Student: The target is a Bacillota protein containing a transcriptional coactivator p15 (PC4) C-terminal domain.

Target sequence: MIGGGKMSDWKNIKIDGIARIEKCVGEFQIWELRKTPYGKFKVKIFERIDGSFAGFTNIRLKSIEDGSPESGVGFGISISEALEDTLNNFMEMLNQRKELSEDDFEWSHPDDF

Starting nanobody, numbered sequentially: QVQLVESGGGLVQAGGSLRLSCAASGRTSGIKSMGWFRQAQGKEREFVATILWASNRKYYTNSVKGRFTISRDDATNTVYLQMNSLKPEDTAIYYCAARTNYRFYDPLDADSYDYWGQGTQVTVSS

Structure prediction before any mutation:
Amino acid sequence: MIGGGKMSDWKNIKIDGIARIEKCVGEFQIWELRKTPYGKFKVKIFERIDGSFAGFTNIRLKSIEDGSPESGVGFGISISEALEDTLNNFMEMLNQRKELSEDDFEWSHPDDF
Amino acid sequence: QVQLVESGGGLVQAGGSLRLSCAASGRTSGIKSMGWFRQAQGKEREFVATILWASNRKYYTNSVKGRFTISRDDATNTVYLQMNSLKPEDTAIYYCAARTNYRFYDPLDADSYDYWGQGTQVTVSS
């Protein structure tokens, strides 16, 4: 949509101490039955200030190098593009691993999703 | 801790090419992504390109797609930015950045990056 006579009001909010605001515009349940341990996980899609979209998974893969948990992440100019990119990114992370077990995964905390 | 050293900047005519290098050293095992940001005079630092370590996926800001290519050399912990068809608006200080922080999920956002090089100047004359 062309930004008519004004920008979105939430994109203009400025409060000292708040670094940024993002709007959750989608949450998807994903069934993945081969490589992840629980059959399903979620992706949230956020609209960014510039009008683009970012997605991330609530299931994370622990790095083989330092054990830190990493979400799948993706980007796009639409909700669908960001979702697809997020899933492609995450599946590529999984496909790089020769073997996976439940111990390689960690859920985001509910408050960190 | 990670140390980043950029090289390859300089002065080039419009339409020309440059290749930037960024060598990472120190405790590099925790790197989640590495990329390039740039800052033109009087502007905020902006995302240029990044490569995700776990998936090898690459992302570019729209204004450089098709002209810039990010790549990595795993043996030397070095990332490169090949910049072709340079334009005067590409003039900026280019910074290499490395992200070991997994809590910020946006590898395109400078705030997600915890290690930065000193920057290398790229100047494109018209």
């Amino acid at each position: 949509m062309i930004g008519g006579g004004k920008m979105s009001d939430w994109k203009n909010i400025k409060i000292d101490g708040i670094a940024r605001i993002e709007k959750c515009v989608g949450e998807f349940q994903i069934w993945e039955l081969r490589k992840t341990p629980y059959g399903k996980f979620k992706v949230k899609i956020f609209e960014r200030i510039d009008g683009s979209f970012a997605g991330f998974t609530n299931i994370r893969l622990k790095s083989i190098e330092d054990g830190s948990p990493e979400s799948g992440v993706g980007f796009g100019i639409s909700i669908s593009e960001a979702l697809e990119d997020t899933l492609n990114n995450f599946m590529e992370m999984l496909n790089q691993r020769k073997e996976l077990s439940e111990d390689d995964f960690e859920w985001s905390h509910p408050d960190d999703f | 801790q990670v140390q980043l050293v950029e090289s390859g900047g300089g002065l080039v005519q419009a339409g020309g090419s440059l290749r930037l290098s960024c060598a990472a050293s120190g405790r590099t095992s925790g790197i989640k992504s590495m990329g390039w940001f740039r800052q033109a005079q009087g502007k905020e630092r902006e995302f240029v390109a990044t490569i995700l370590w776990a998936s090898n996926r690459k992302y570019y800001t729209n204004s450089v797609k098709g002209r810039f290519t990010i790549s990595r050399d795993d043996a030397t912990n070095t990332v490169y930015l090949q910049m072709n068809s340079l334009k005067p608006e590409d003039t900026a200080i280019y910074y290499c950045a490395a992200r070991t922080n997994y809590r910020f999920y946006d590898p395109l956002d400078a705030d997600s990056y915890d290690y930065w090089g000193q920057g290398t100047q790229v100047t494109v004359s018209s």

Tutor: Every structure and effect here is computed by a prediction model, not measured.

Student: The first step makes L52->W and D106->E in the binder. L52 grazes the target's V73 and N89, while D106 forms a salt bridge with target R48, rests on F75 and sits near E22. Would the predictions prefer this variant?

Tutor: No, the starting design is predicted to bind far better and remains the incumbent, our best so far. The variant has no reliable placement. Both side chains grow, so crowding is possible, but either could be responsible.

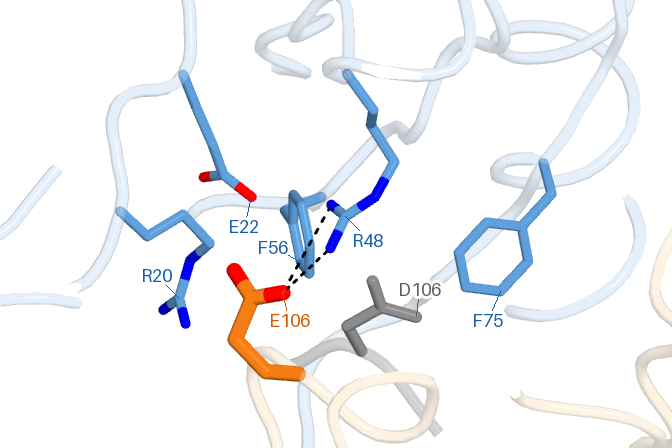
D106->E near target R20, E22, R48 and F75, with the old side chain gray, the new one orange and target residues blue. In every panel, a dashed line is a polar contact in that particular model; the text follows the consensus of the predictions, so the two can differ.

Student: In CDR3, P107 lies against the target's V73 and F75, and L108 against F75. Would P107->R with L108->Q compromise the modelled hold?

Tutor: Yes, severely, and no convincing complex emerges. Two nonpolar side chains become polar, which probably suits this hydrophobic patch poorly.

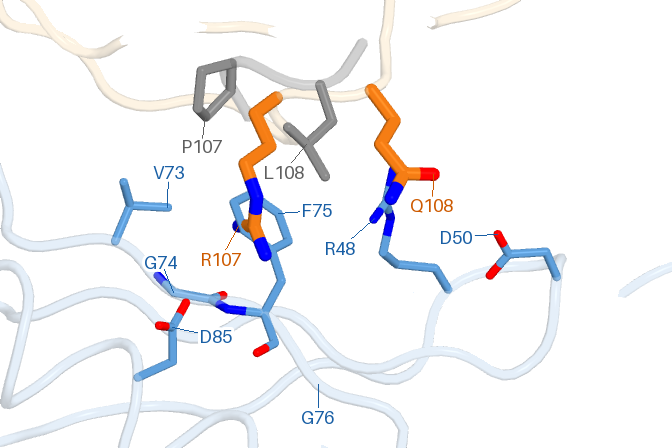
P107->R and L108->Q overlaid on the earlier pose, near target V73 and F75.

Student: R57 in CDR2 pairs with the target's D85 and E92 and leans on N88 and N89. What does R57->H do, combined with L108->G at the F75 contact?

Tutor: It greatly loosens the predicted interaction, leaving the pose uncertain. Histidine is shorter and mostly uncharged, and glycine offers F75 no side chain, so both may contribute.

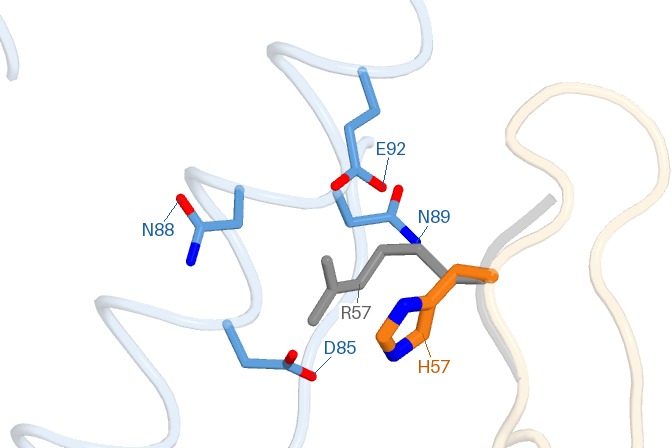
R57->H overlaid on the earlier pose, near target D85, N88, N89 and E92.

Student: K32 in CDR1 forms salt bridges with target D66 and E70 and a hydrogen bond with S68. Binder N56 just brushes target Q96. Does K32->E with N56->G improve predicted binding?

Tutor: No, it makes it worse. E32 only skims target R60, P69 and E70, and G56 has no lasting contact. The binder shifts, gaining some contacts at S68 and E70 but losing others at M93, N89 and D85. Reversing a charge beside acidic residues is the likelier cause, though it isn't isolated.

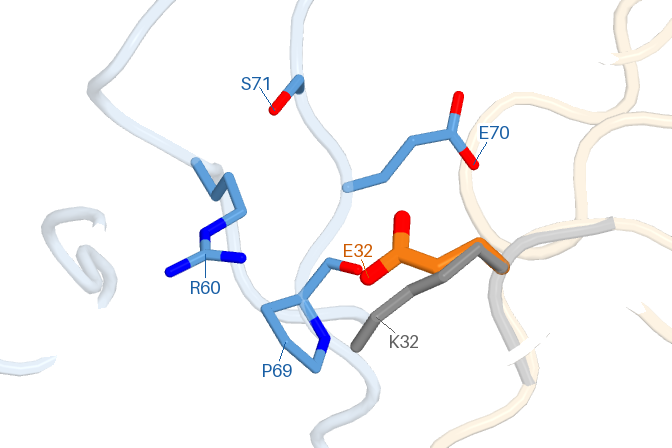
K32->E near target R60, P69 and E70, with the old binder overlaid on the new pose.

Student: The binder's S55 hydrogen-bonds to target N89, and L108 still covers F75. Could S55->K with L108->I boost binding in the model?

Tutor: No, expected binding drops sharply, with no dependable pose. Lysine may be too long for the site, or isoleucine's branching may fit F75 badly. Every L108 mutation so far has had a companion, so leucine's importance remains an inference.

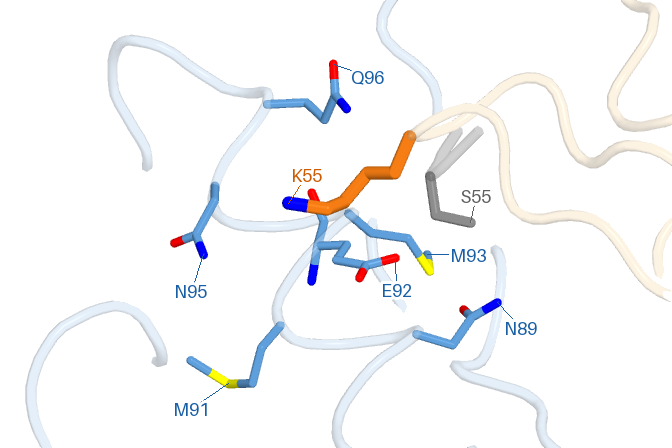
S55->K overlaid on the earlier pose, near target N89, E92 and M93.

Student: Next come R57->K, at the bridges to target D85 and E92, and Y102->V, whose ring rests on target S68 and P69. Is the predicted binding tighter or looser?

Tutor: Neither; it is about level, so the incumbent stays. K57 keeps the D85 bridge but not E92, and V102 hardly reaches its neighbors. The hydrogen bond to N89 passes from binder S55 to Y59, and binder D111 loses its bridge to target R20. Keeping a positive charge at 57 may be enough.

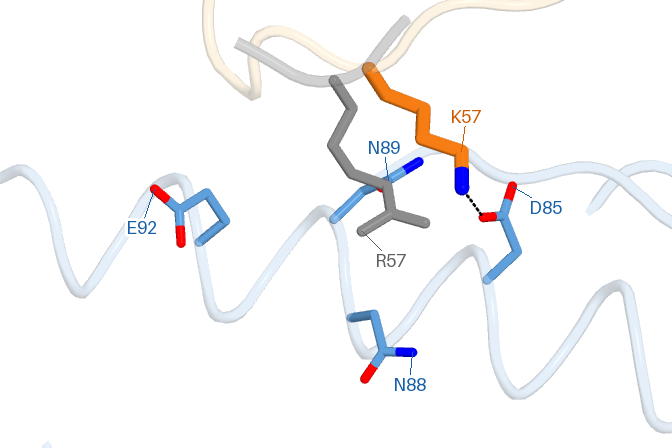
R57->K beside target D85, N88, N89 and E92.

Student: Y59 in CDR2 lies against the target's F75 and D85 and hydrogen-bonds to D85. Would the model prefer Y59->V to the incumbent?

Tutor: No, the incumbent is favored by a wide margin, and the variant finds no clear pose. This single mutation points directly at tyrosine, which probably supplies both a broad ring for F75 and a hydroxyl for D85.

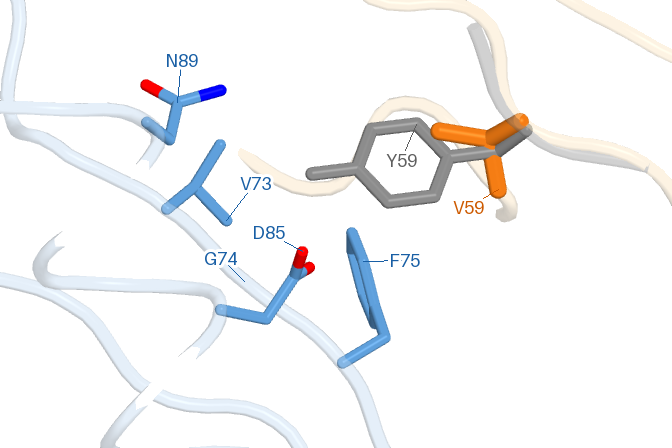
Y59->V overlaid on the earlier pose, near target F75, D85 and N89.

Student: The binder's A54 touches target M93, and N56 is at the fringe of Q96. Would A54->L with N56->H weaken the computed hold?

Tutor: Unlikely; it stays about the same, and neither is kept. L54 and H56 make much the same contacts, while D111 again lets go of target R20. These positions seem to have room for larger residues.

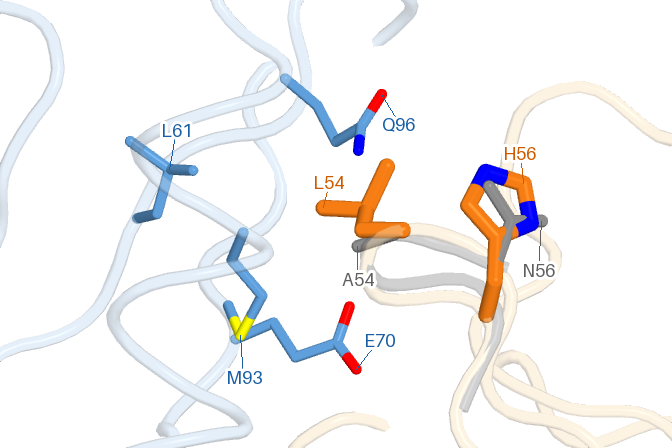
A54->L and N56->H near target M93 and Q96.

Student: What does Y59->E do, replacing the tyrosine that spans target F75 and D85?

Tutor: It loosens the predicted interaction. E59 still touches F75 but loses D85, which probably repels it. The binder shifts, picking up contacts at target V73 and R60 while giving up M93 and the K32 bridge to D66.

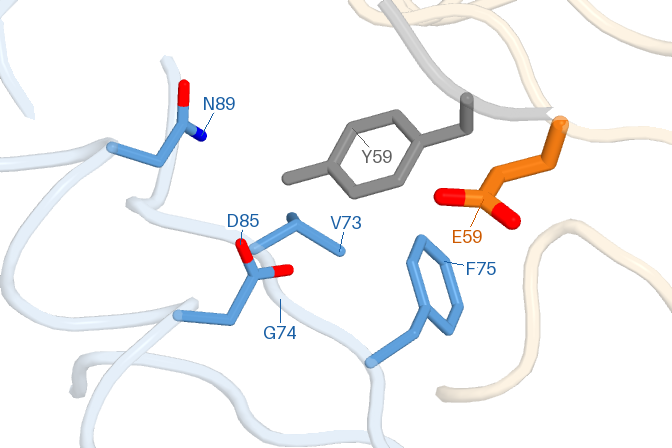
Y59->E beside target V73, F75, D85 and N89.

Student: Now Y59->D at that same site comes with D109->S, whose aspartate pairs with target R20. Does predicted binding improve?

Tutor: No, it gets worse, and the placement is unreliable. Losing the tyrosine and putting an acid near D85 could account for it, so we learn little about D109 itself.

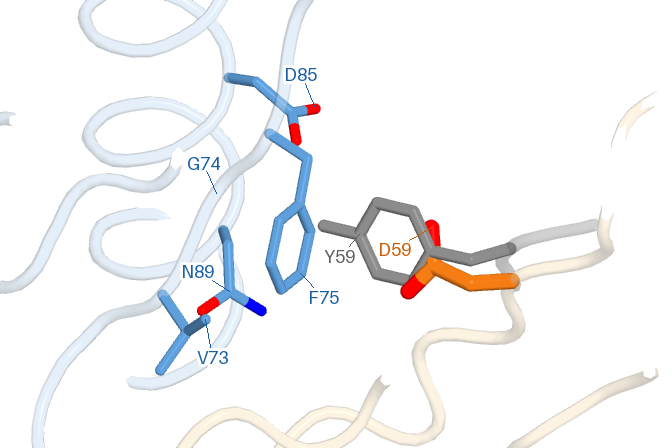
Y59->D near target F75, D85 and N89.

Student: Could L52->M with S55->D raise the expected affinity? L52 lightly touches target V73 and N89, and S55 hydrogen-bonds to N89.

Tutor: No, it likely falls a long way, and the model cannot settle on a complex. Aspartate would bring negative charge near target E92, although methionine may share the blame.

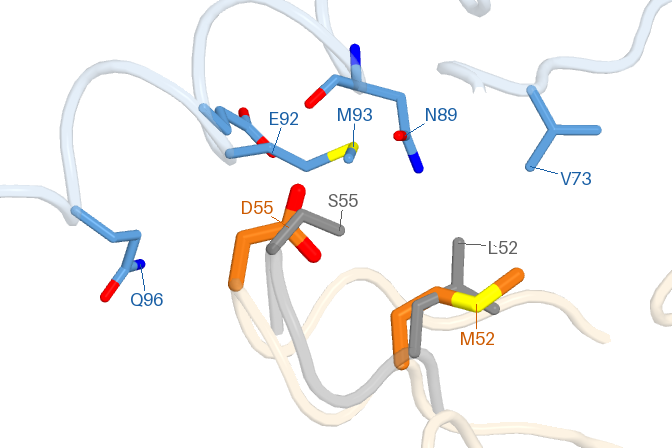
S55->D and L52->M overlaid on the earlier pose, near target V73, N89 and E92.

Student: Y105 in CDR3 sits against the target's F56. Is Y105->P predicted to bind more tightly or more loosely?

Tutor: More tightly, and it becomes the incumbent. P105 keeps the F56 contact, while binder K32, R57 and D111 lose their links to target D66, N88 and R20, respectively. The contacts don't explain the gain; perhaps proline holds the loop in a suitable shape.

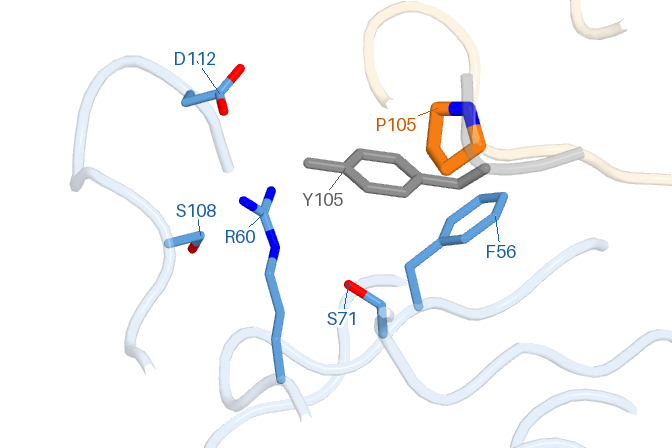
Y105->P beside target F56, R60 and D112.

Student: In this incumbent, S29 only skirts target S63, E65 and D66, and W53 has no consistent contact. Would the predictions prefer S29->A with W53->R?

Tutor: Yes, predicted binding is better, and both carry forward. A29 stays peripheral, while R53 forms a salt bridge with E65. That new charge pair is the plausible reason, though the mutations aren't tested separately.

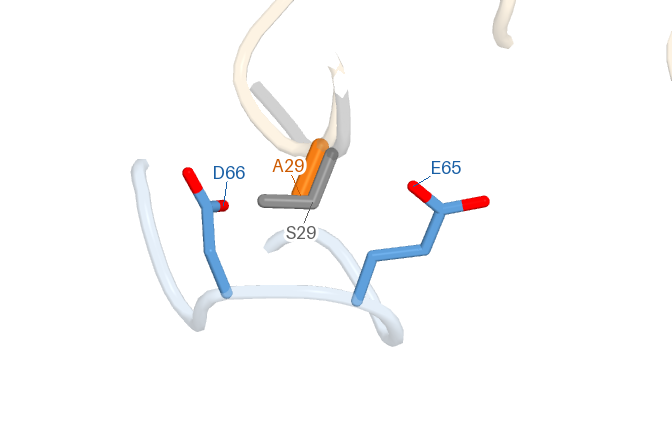
S29->A near target E65 and D66.

Student: S55 hydrogen-bonds to target N89, and D111 now lacks a stable partner. Would S55->T with D111->L compromise the modelled hold?

Tutor: Unlikely; it probably tightens, and both join the incumbent. T55 rests against target E92 and L111 against A19 and R20, though binder A54 leaves M93. Threonine stays small and neutral, unlike the lysine and aspartate tried there, and leucine adds nonpolar contact. Either could help.

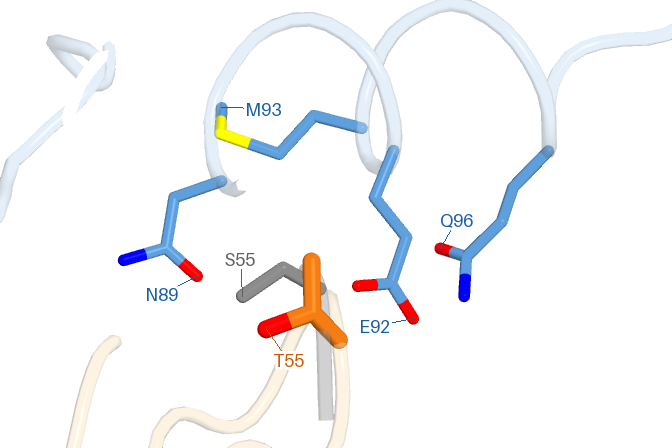
S55->T beside target N89, E92, M93 and Q96.

Student: The backbone of A54 now hydrogen-bonds to target Q96, while R57 bridges D85 and E92 and hydrogen-bonds to N89. What do A54->P and R57->Y do?

Tutor: They loosen the predicted interaction greatly. P54 touches M93 but loses the Q96 bond. Y57 hydrogen-bonds to D85, replacing both salt bridges, and binder Y59 loses D85. K32 regains bridges to target D66 and E70, apparently without compensating. Lost charge at 57 fits the histidine and lysine results, but proline could also distort CDR2.

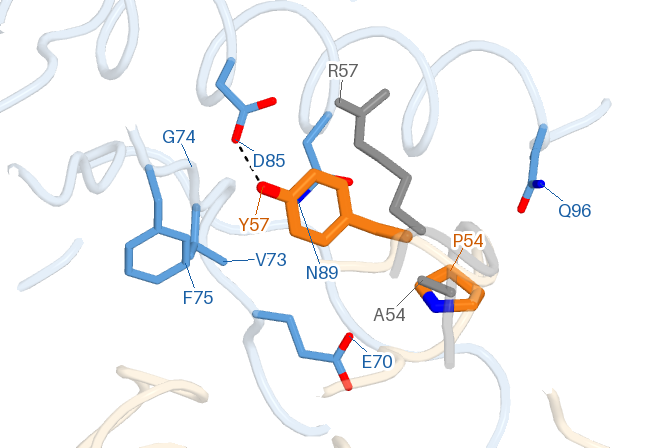
R57->Y and A54->P near target F75, D85, N89 and Q96.

Student: Y59 currently contacts target F75, D85 and N89, and Y102 lies on R60 and P69. Does Y59->S with Y102->V improve predicted binding?

Tutor: No, it worsens it. S59 scarcely reaches F75, and V102 keeps only P69. Since V102 appeared in a neutral step and every Y59 replacement has fared worse, I suspect the serine.

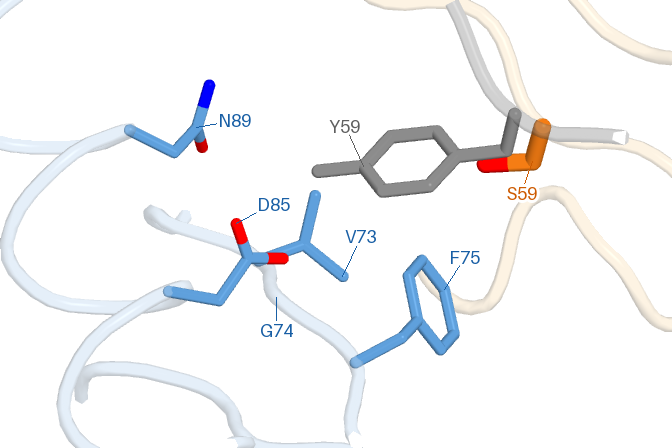
Y59->S near target F75, D85 and N89.

Student: A54 has its backbone bond to target Q96, and P107 lies on V73 and F75. Could A54->R with P107->A boost binding in the model?

Tutor: Yes, it likely does, and both are kept. R54 retains the Q96 bond, touches M93 and joins R53 in pairing with target E65. A107 only grazes F75, so proline appears dispensable. The added salt bridge may drive the gain, but it isn't isolated.

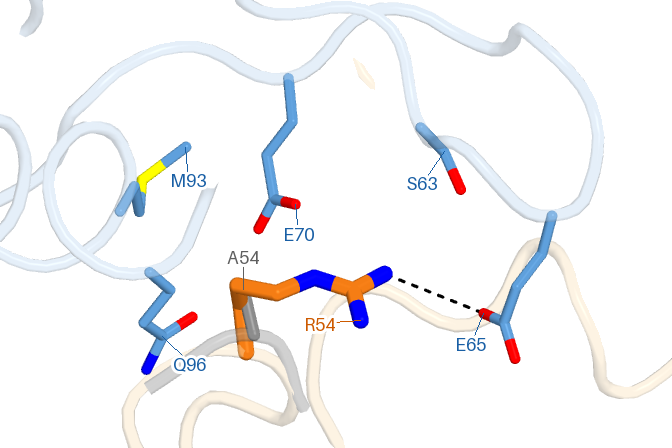
A54->R beside target E65, E70, M93 and Q96.

Student: Which design comes out best overall?

Tutor: This one, carrying S29->A, W53->R, A54->R, S55->T, Y105->P, P107->A and D111->L. It has a confidently modelled interface and is predicted to bind far better than the start.

Final sequence: QVQLVESGGGLVQAGGSLRLSCAASGRTAGIKSMGWFRQAQGKEREFVATILRRTNRKYYTNSVKGRFTISRDDATNTVYLQMNSLKPEDTAIYYCAARTNYRFPDALDALSYDYWGQGTQVTVSS

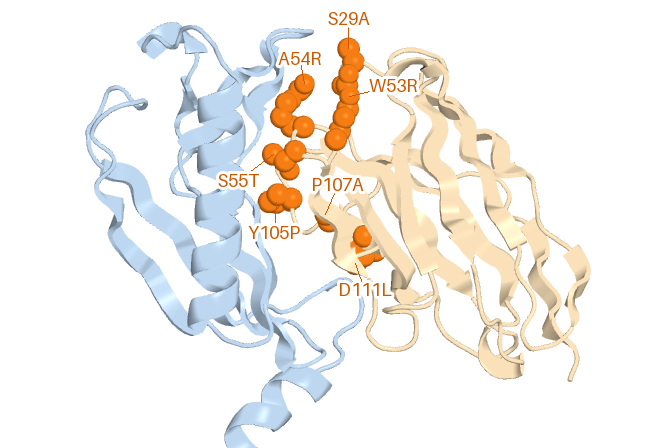
The whole final complex, with the target pale blue, the binder pale orange and side chains that differ from the start as orange spheres.

Student: So what does this target want from a binder?

Tutor: The predictions favor positive charge facing its acidic residues: binder R53 and R54 at E65, R57 at D85 and E92, and K32 near E70. The clearest single requirement is tyrosine at 59, spanning target F75 and D85. Position 55 seems best small and neutral, able to hydrogen-bond to target N89.

In CDR3, they favor proline at 105 against target F56, and leucines at 108 on F75 and 111 beside A19 and R20. Binder D106 and D109 pair with target R48 and R20, though neither is tested alone.

They argue against replacing Y59 and, less firmly because those mutations come in pairs, against acids at 32 or 55, lysine at 55, losing the charge at 57, changing L52 or L108, and putting long polar side chains at 107 and 108.